How can a small helical protein grip a surface that mixes greasy side chains with charged ones? The target, a regulatory protein from Streptomyces, offers leucines and aromatic rings alongside arginines and a lysine, so a binder must cover the former without stranding the latter away from water.

Target sequence: MLAACQRGTLAQFEAHAGNGVEALNQASRARRALGDRRPAVADAWLSSVEALGHAAVGDRRAADKALTTSRAAAEALKESEEPPPWPWVFSFTPDKVTACRVTCGARLGLSDWVIRDDMEALATGHAKQRALLVLDLAAGYLAAGRVDAAFSLASRALDTGLTYRSGRIVERARGVRRTLTTASPPKVVRDFDERLHGVYL

Starting design, a 77-residue minibinder: MVSKESVEKVLNALKASAKYFSKASPEDKRVMVKSAKYKAIDYFDDVDEKKFDEDRLEKVLSKNDDKKIDKYLSEYI

Structure prediction before any mutation:
Amino acid sequence: MLAACQRGTLAQFEAHAGNGVEALNQASRARRALGDRRPAVADAWLSSVEALGHAAVGDRRAADKALTTSRAAAEALKESEEPPPWPWVFSFTPDKVTACRVTCGARLGLSDWVIRDDMEALATGHAKQRALLVLDLAAGYLAAGRVDAAFSLASRALDTGLTYRSGRIVERARGVRRTLTTASPPKVVRDFDERLHGVYL
Amino acid sequence: MVSKESVEKVLNALKASAKYFSKASPEDKRVMVKSAKYKAIDYFDDVDEKKFDEDRLEKVLSKNDDKKIDKYLSEYI
């Protein structure tokens, strides 16, 4: 049980870092460590982790299937409202599946996954998790051609990244900026560039 | 701000990991250290990620001493 939690945590981090193959390997090992014990929280959480892994390797169909599985398990959990028995898996709700789908959509370039669920996705997580999610929203809006909205969101996330001295958030913000190749960026983007120029993390 | 609930969850997870650390294979030890680091980063809002290093976590986990784990985490809160 503890080994499954630890491998699932590593898989989640590897998926967020873009290492989808390693994320899926560790998620598979997490499921093997469970054996025949299948609490609903394990299905909900590990299926979301697998969706992130599939998105990181570009597999839309597998990501969508894993998200469907995760949501079904998470909906079953909300009737219990009991804390999970695992030291590393503290809670898992349908709102976390929605946030996961936003992240998967951003990774897969599926702006309609991102934009449709934007308000629900922002209802969950703590400040640093929300900032990473806001950058996924920004990427989705940018892919839809909504540059001002994208960089308004990215500027909010950058505020959090600078406040918490989070290299992970700042690196993701640079990633969002790199996808905009216009020779004539609007003011919101130029202001964003100035803020990034002096950041060394 | 770091909540009391978040601190307790991370402490319990670190202490649970420490109980099995000495019996773990070298690969499993690396997984335990990385998962502990990443969990702490997720739960603490103002932790400097570069200061929460894996080598020090490995030493703390190898001692399997609840008081040393408490002391270690207090340095990052």

Nothing here was tested at the bench: all structures and changes in binding are computed. Mutations are always in the binder, and each variant is compared with the parent sequence, the best design up to that point.

What does Val31Leu do? The valine, in the binder's second helix, rests against target Gln6, Arg7 and Leu10.

Result: It is predicted to diminish binding, and no reliable complex emerges. The space may be too tight for a longer side chain.

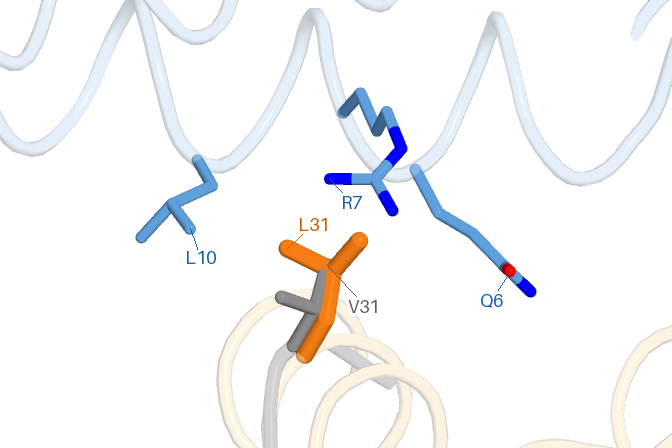
Val31Leu beside target Gln6, Arg7 and Leu10, with the old side chain gray, the new one orange and the target blue. These views use one predicted model apiece and draw its polar contacts as dashes; some don't hold up in repeat predictions, and the text doesn't count them.

Further along that helix, Tyr38 lies on target Leu10 and Phe13. How does Tyr38Val fare?

Result: Predicted binding is essentially unchanged, so tyrosine stays. Valine touches target Thr9 and Phe13, while binder Ile41 loses a backbone hydrogen bond to Lys128. A ring seems dispensable here.

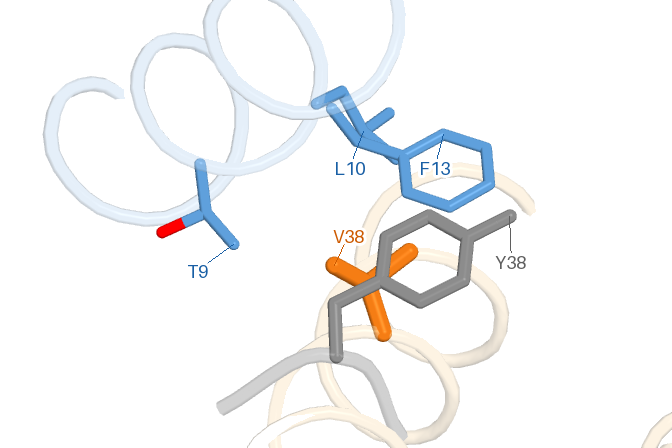
Tyr38Val with target Thr9, Leu10 and Phe13.

What follows from Ala16Arg + Ser35Gln? Ala16, in the first helix, touches target Pro87; Ser35, in the second, meets Gln6 and Thr9.

Result: The pair is predicted to diminish binding and yields no trustworthy placement. Either enlargement could crowd the interface.

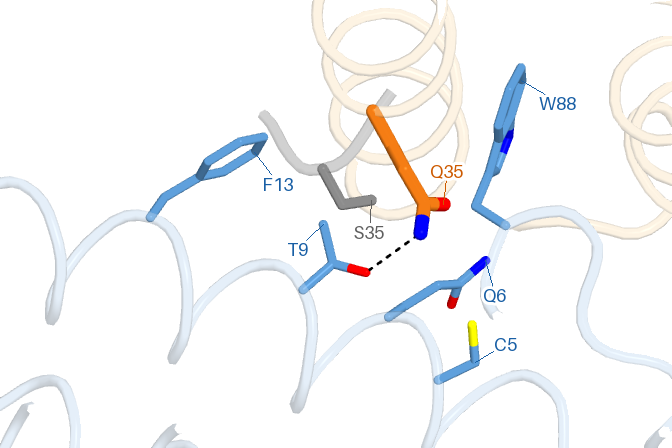
Ser35Gln near target Gln6, Thr9 and Trp88.

Val31 sits against target Gln6, Arg7 and Leu10, whereas Lys50, in a binder loop, has no consistent partner. What about Val31Tyr + Lys50Thr?

Result: This combination is also predicted to diminish binding, with the docking uncertain. Crowding at 31 would fit the leucine result, though Thr50 may contribute.

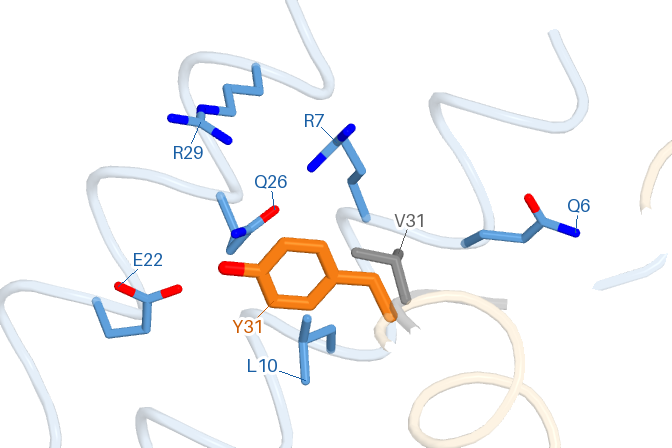
Val31Tyr overlaid on the parent's pose, near target Gln6, Arg7 and Leu10.

Loop residue Phe44 hydrogen-bonds through its backbone to target Lys128. What happens with Phe44Asp?

Result: The change is predicted to diminish binding, leaving no dependable arrangement. Aspartate has the same backbone atoms, so perhaps the ring helps shape the loop.

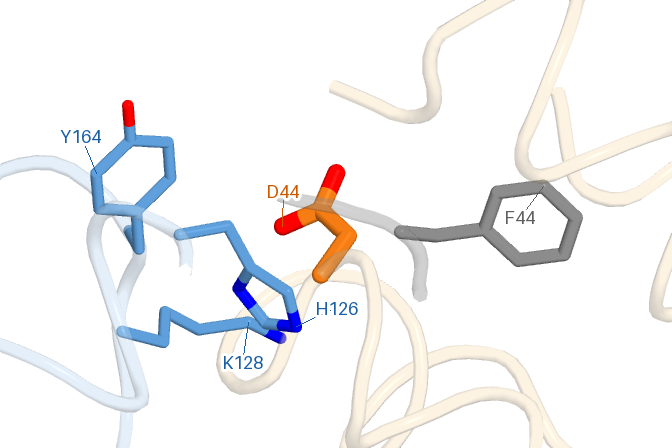
Phe44Asp overlaid on the parent's pose, near target His126, Lys128 and Tyr164.

In the same loop, Asp46 only grazes target Tyr164. What is the effect of Asp46Ser?

Result: Binding is predicted to hold level, and the parent sequence stands. Serine finds no lasting contact, suggesting that the aspartate contributes little.

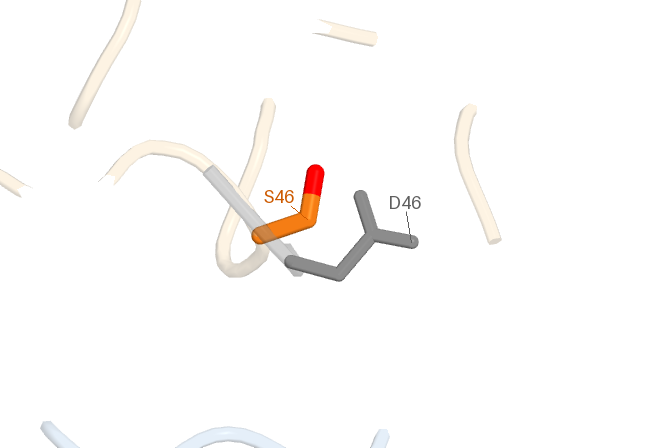
Asp46Ser with the old binder overlaid on the new pose and no target residue close enough to draw.

Asp42, in the second helix, has a salt bridge to target Arg168 and a backbone hydrogen bond to His126. How does Asp42Asn compare?

Result: It is predicted to boost binding and becomes the parent sequence. Asparagine leans on target Phe13 and hydrogen-bonds to Gln129 through both side chain and backbone. An amide can donate as well as accept hydrogen bonds, and these contacts apparently outweigh the salt bridge.

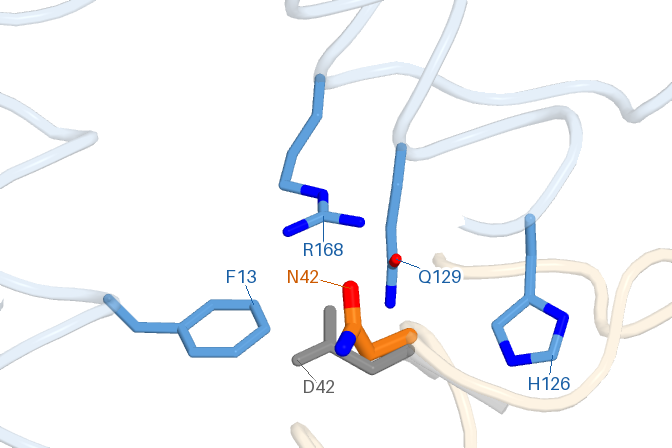
Asp42Asn among target Phe13, His126, Gln129 and Arg168.

What does Asp46Glu do to the loop residue that skims target Tyr164?

Result: No real shift in binding is predicted, and it is not kept. Glutamate makes the same glancing contact, so extra reach seems to add nothing.

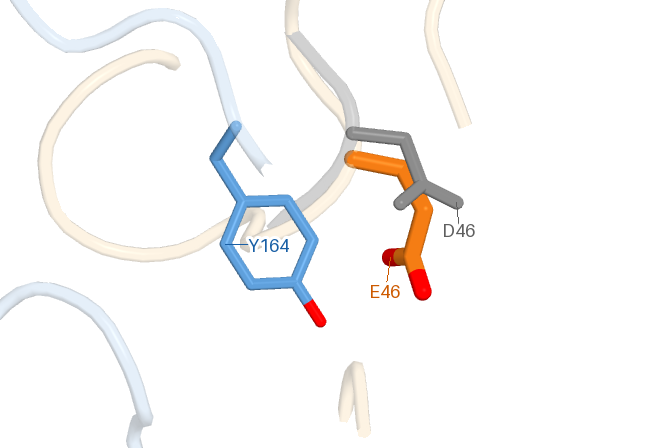
Asp46Glu beside target Tyr164.

Glu27, in the second helix, forms salt bridges with target Arg7 and Arg29. What comes of Glu27Asp?

Result: The two are predicted to bind about equally, so glutamate remains. Aspartate keeps both bridges, probably because the flexible arginines accommodate a shorter acid.

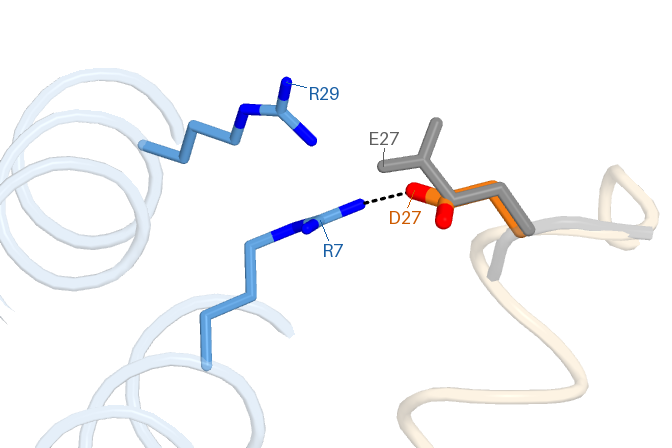
Glu27Asp with target Arg7 and Arg29.

In the first helix, Ala13 just brushes target Trp88. How does Ala13Phe turn out?

Result: It is predicted to boost binding greatly and joins the parent sequence. The ring nestles among target Leu2, Cys5, Gln6 and Trp88, apparently filling a largely hydrophobic hollow. Binder Asn12 gains contact with Trp88 and a hydrogen bond to the Pro87 backbone, and Ala16 reaches Leu2, although Lys34 leaves Leu10.

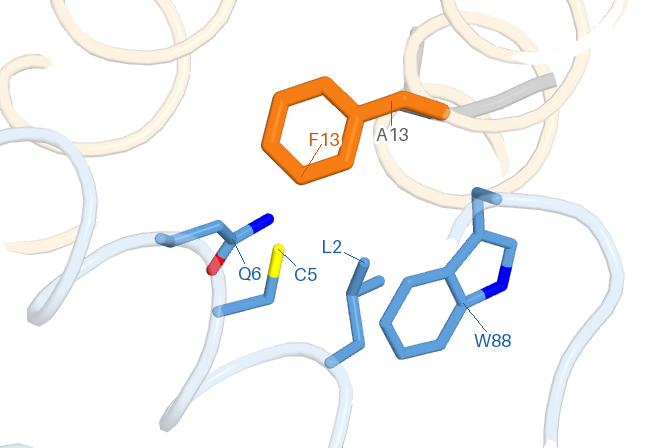
Ala13Phe among target Leu2, Cys5, Gln6 and Trp88.

What about Glu27Pro, at the residue bridging target Arg7 and Arg29?

Result: Proline is predicted to diminish binding. Both salt bridges vanish with nothing in their place. Given the aspartate result, charge probably matters, though proline could also disturb the helix.

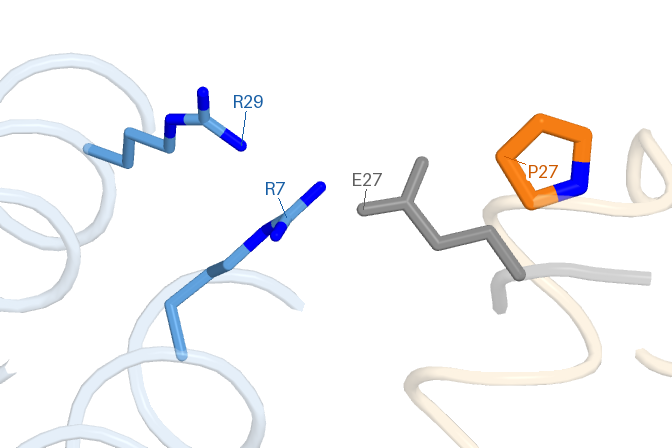
Glu27Pro near target Arg7 and Arg29.

Tyr38 still covers target Leu10 and Phe13. What is the effect of Tyr38Phe?

Result: The mutation is predicted to diminish binding. The ring keeps both partners and binder Lys34 regains Leu10, but hydrogen bonds from binder Asn12 to Pro87 and from Ile41 to Arg168 disappear. Binder Lys50 also approaches the like-charged Arg165. These shifts may be responsible; hydroxyl loss alone is a weak explanation, since valine was tolerated in an earlier parent.

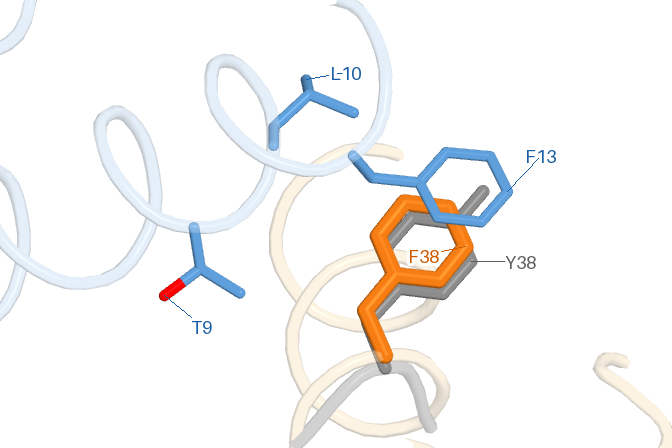
Tyr38Phe with target Thr9, Leu10 and Phe13.

Lys9, in the first helix, lies along target Trp88, Val89 and Phe90 and hydrogen-bonds to the Val89 backbone. Asn42 touches target Phe13 and bonds to Gln129 and, in this parent, Arg168. What does Lys9Tyr + Asn42Glu do?

Result: Together they are predicted to boost binding, and both are carried forward. Tyrosine covers the same three residues without the hydrogen bond, while glutamate switches to bonding with target Gln12. Binder Tyr38 gains Thr9, Asp45 gains contact with Lys128 and a bond to the Gln129 backbone, and Ile41 loses its bond to Arg168. A ring plausibly suits the aromatic patch, but the credit cannot be divided.

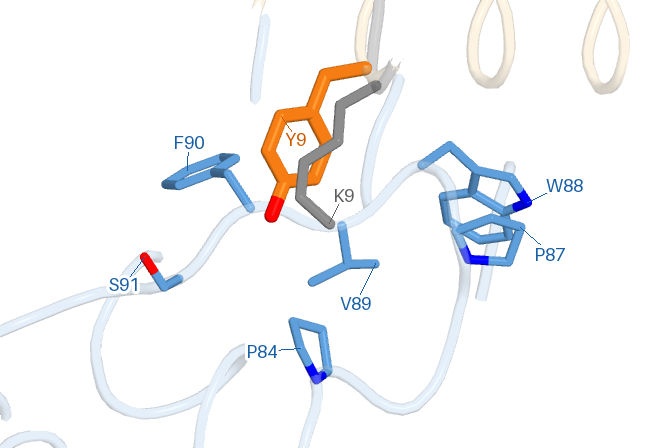
Lys9Tyr against target Trp88, Val89 and Phe90.

Tyr9 now spans target Trp88, Val89 and Phe90, and Asp46 lightly touches Ala127, Lys128 and Tyr164. How does Tyr9Leu + Asp46Gly perform?

Result: This variant is predicted to diminish binding. Leucine misses Val89, glycine only skims Tyr164, binder Tyr38 leaves Thr9, and Asp45 loses bonds to the Lys128 and Gln129 backbones. Reduced coverage or a looser loop could each be the cause.

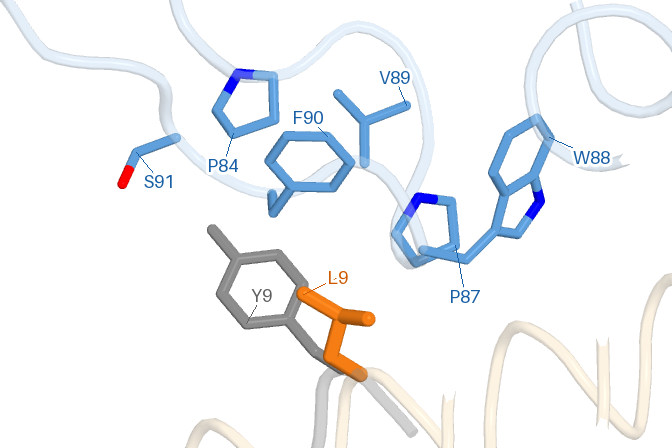
Tyr9Leu beside target Trp88, Val89 and Phe90.

With Tyr9 on that same patch and second-helix Ile41 against target Phe13 and Arg168, what follows from Tyr9Asp + Ile41Phe?

Result: The pair is predicted to diminish binding sharply. Aspartate retains only Phe90, and the new ring scarcely reaches target Phe13. Binder Asn12 loses Pro87, Tyr38 loses Thr9, and Asp45 loses its bond to the Lys128 backbone. A short acid probably suits the greasy patch poorly, but a misfit at 41 could matter as much.

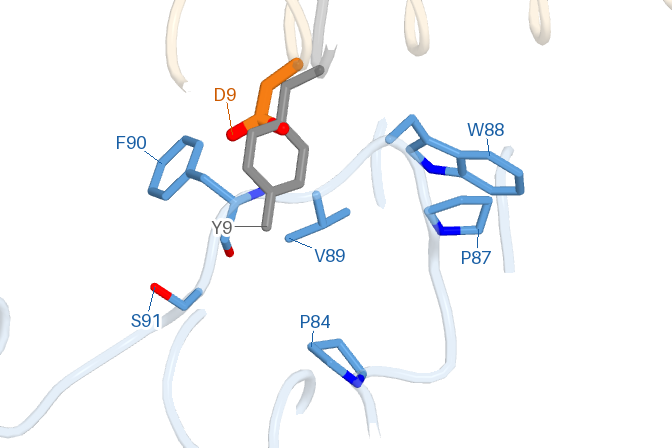
Tyr9Asp near target Trp88, Val89 and Phe90.

Asn12, in the first helix, rests on target Pro87. What happens with Asn12Glu?

Result: Glutamate is predicted to diminish binding. It lies on Trp88 instead, while binder Lys34 regains Leu10 and Tyr38 loses Thr9. A charge beside these nonpolar rings may be costly.

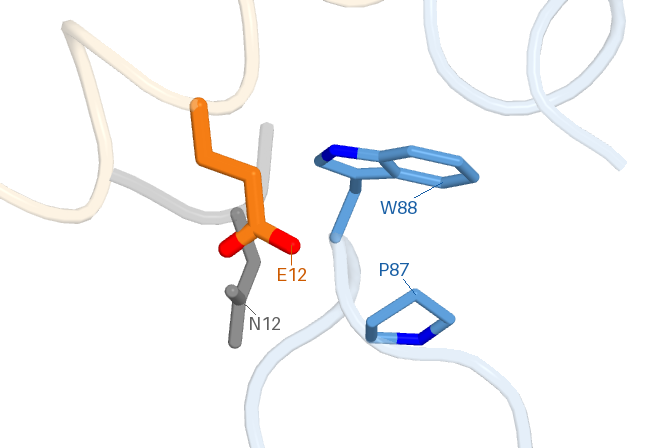
Asn12Glu with target Pro87 and Trp88.

Loop residue Val47 hydrogen-bonds through its backbone to target Lys128. What does Val47Ile do?

Result: One added methyl group is predicted to diminish binding severely. Isoleucine keeps only a faint contact with Lys128. Binder Asp45 loses its bond to the Gln129 backbone, Asp48 leaves Arg165 and Tyr38 leaves Thr9, although Tyr43 gains His126 and Asp45 gains Tyr164. The extra bulk may displace the loop.

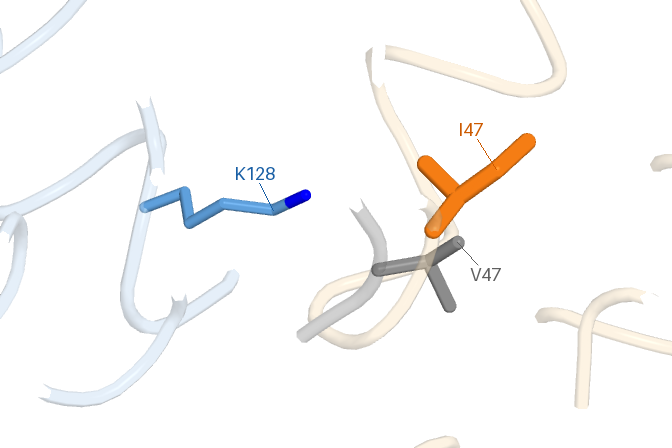
Val47Ile near target Lys128, with the old binder overlaid on the new pose.

The best design overall is the starting sequence with Lys9Tyr + Ala13Phe + Asp42Glu. It is predicted to bind far better than the start, with a confidently modelled interface.

Final sequence: MVSKESVEYVLNFLKASAKYFSKASPEDKRVMVKSAKYKAIEYFDDVDEKKFDEDRLEKVLSKNDDKKIDKYLSEYI

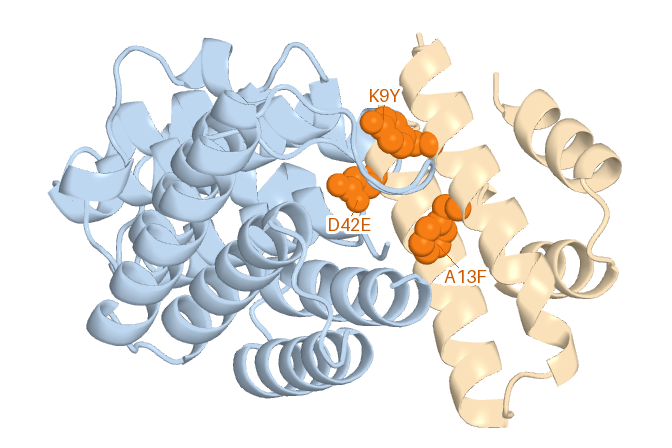
The final complex, target pale blue and binder pale orange, with side chains that differ from the start as orange spheres.

What, then, does this target want? On the binder's first helix, the predictions favor phenylalanine at 13, between target Leu2 and Trp88, and asparagine over glutamate at 12. They also favor tyrosine at 9, across target Trp88 to Phe90, though it was only tested with glutamate at 42.

On the second helix, they favor an acid of either length at 27 for target Arg7 and Arg29, compact valine at 31, and tyrosine over phenylalanine at 38. Position 42 appears to need a hydrogen-bonding side chain rather than a salt bridge. In the loop, they favor keeping Phe44 and Val47, whose backbones hold target Lys128; in the final model, binder Asp45, Asp48 and Glu49 add polar contacts around Lys128, Arg165 and Arg168. Position 46 tolerates serine or either acid.

The predictions argue against proline at 27, aspartate at 44 and extra bulk at 31 or 47. Larger residues at 16, 35 and 41, and leucine or aspartate at 9, are also suspect, but were only seen in paired mutations.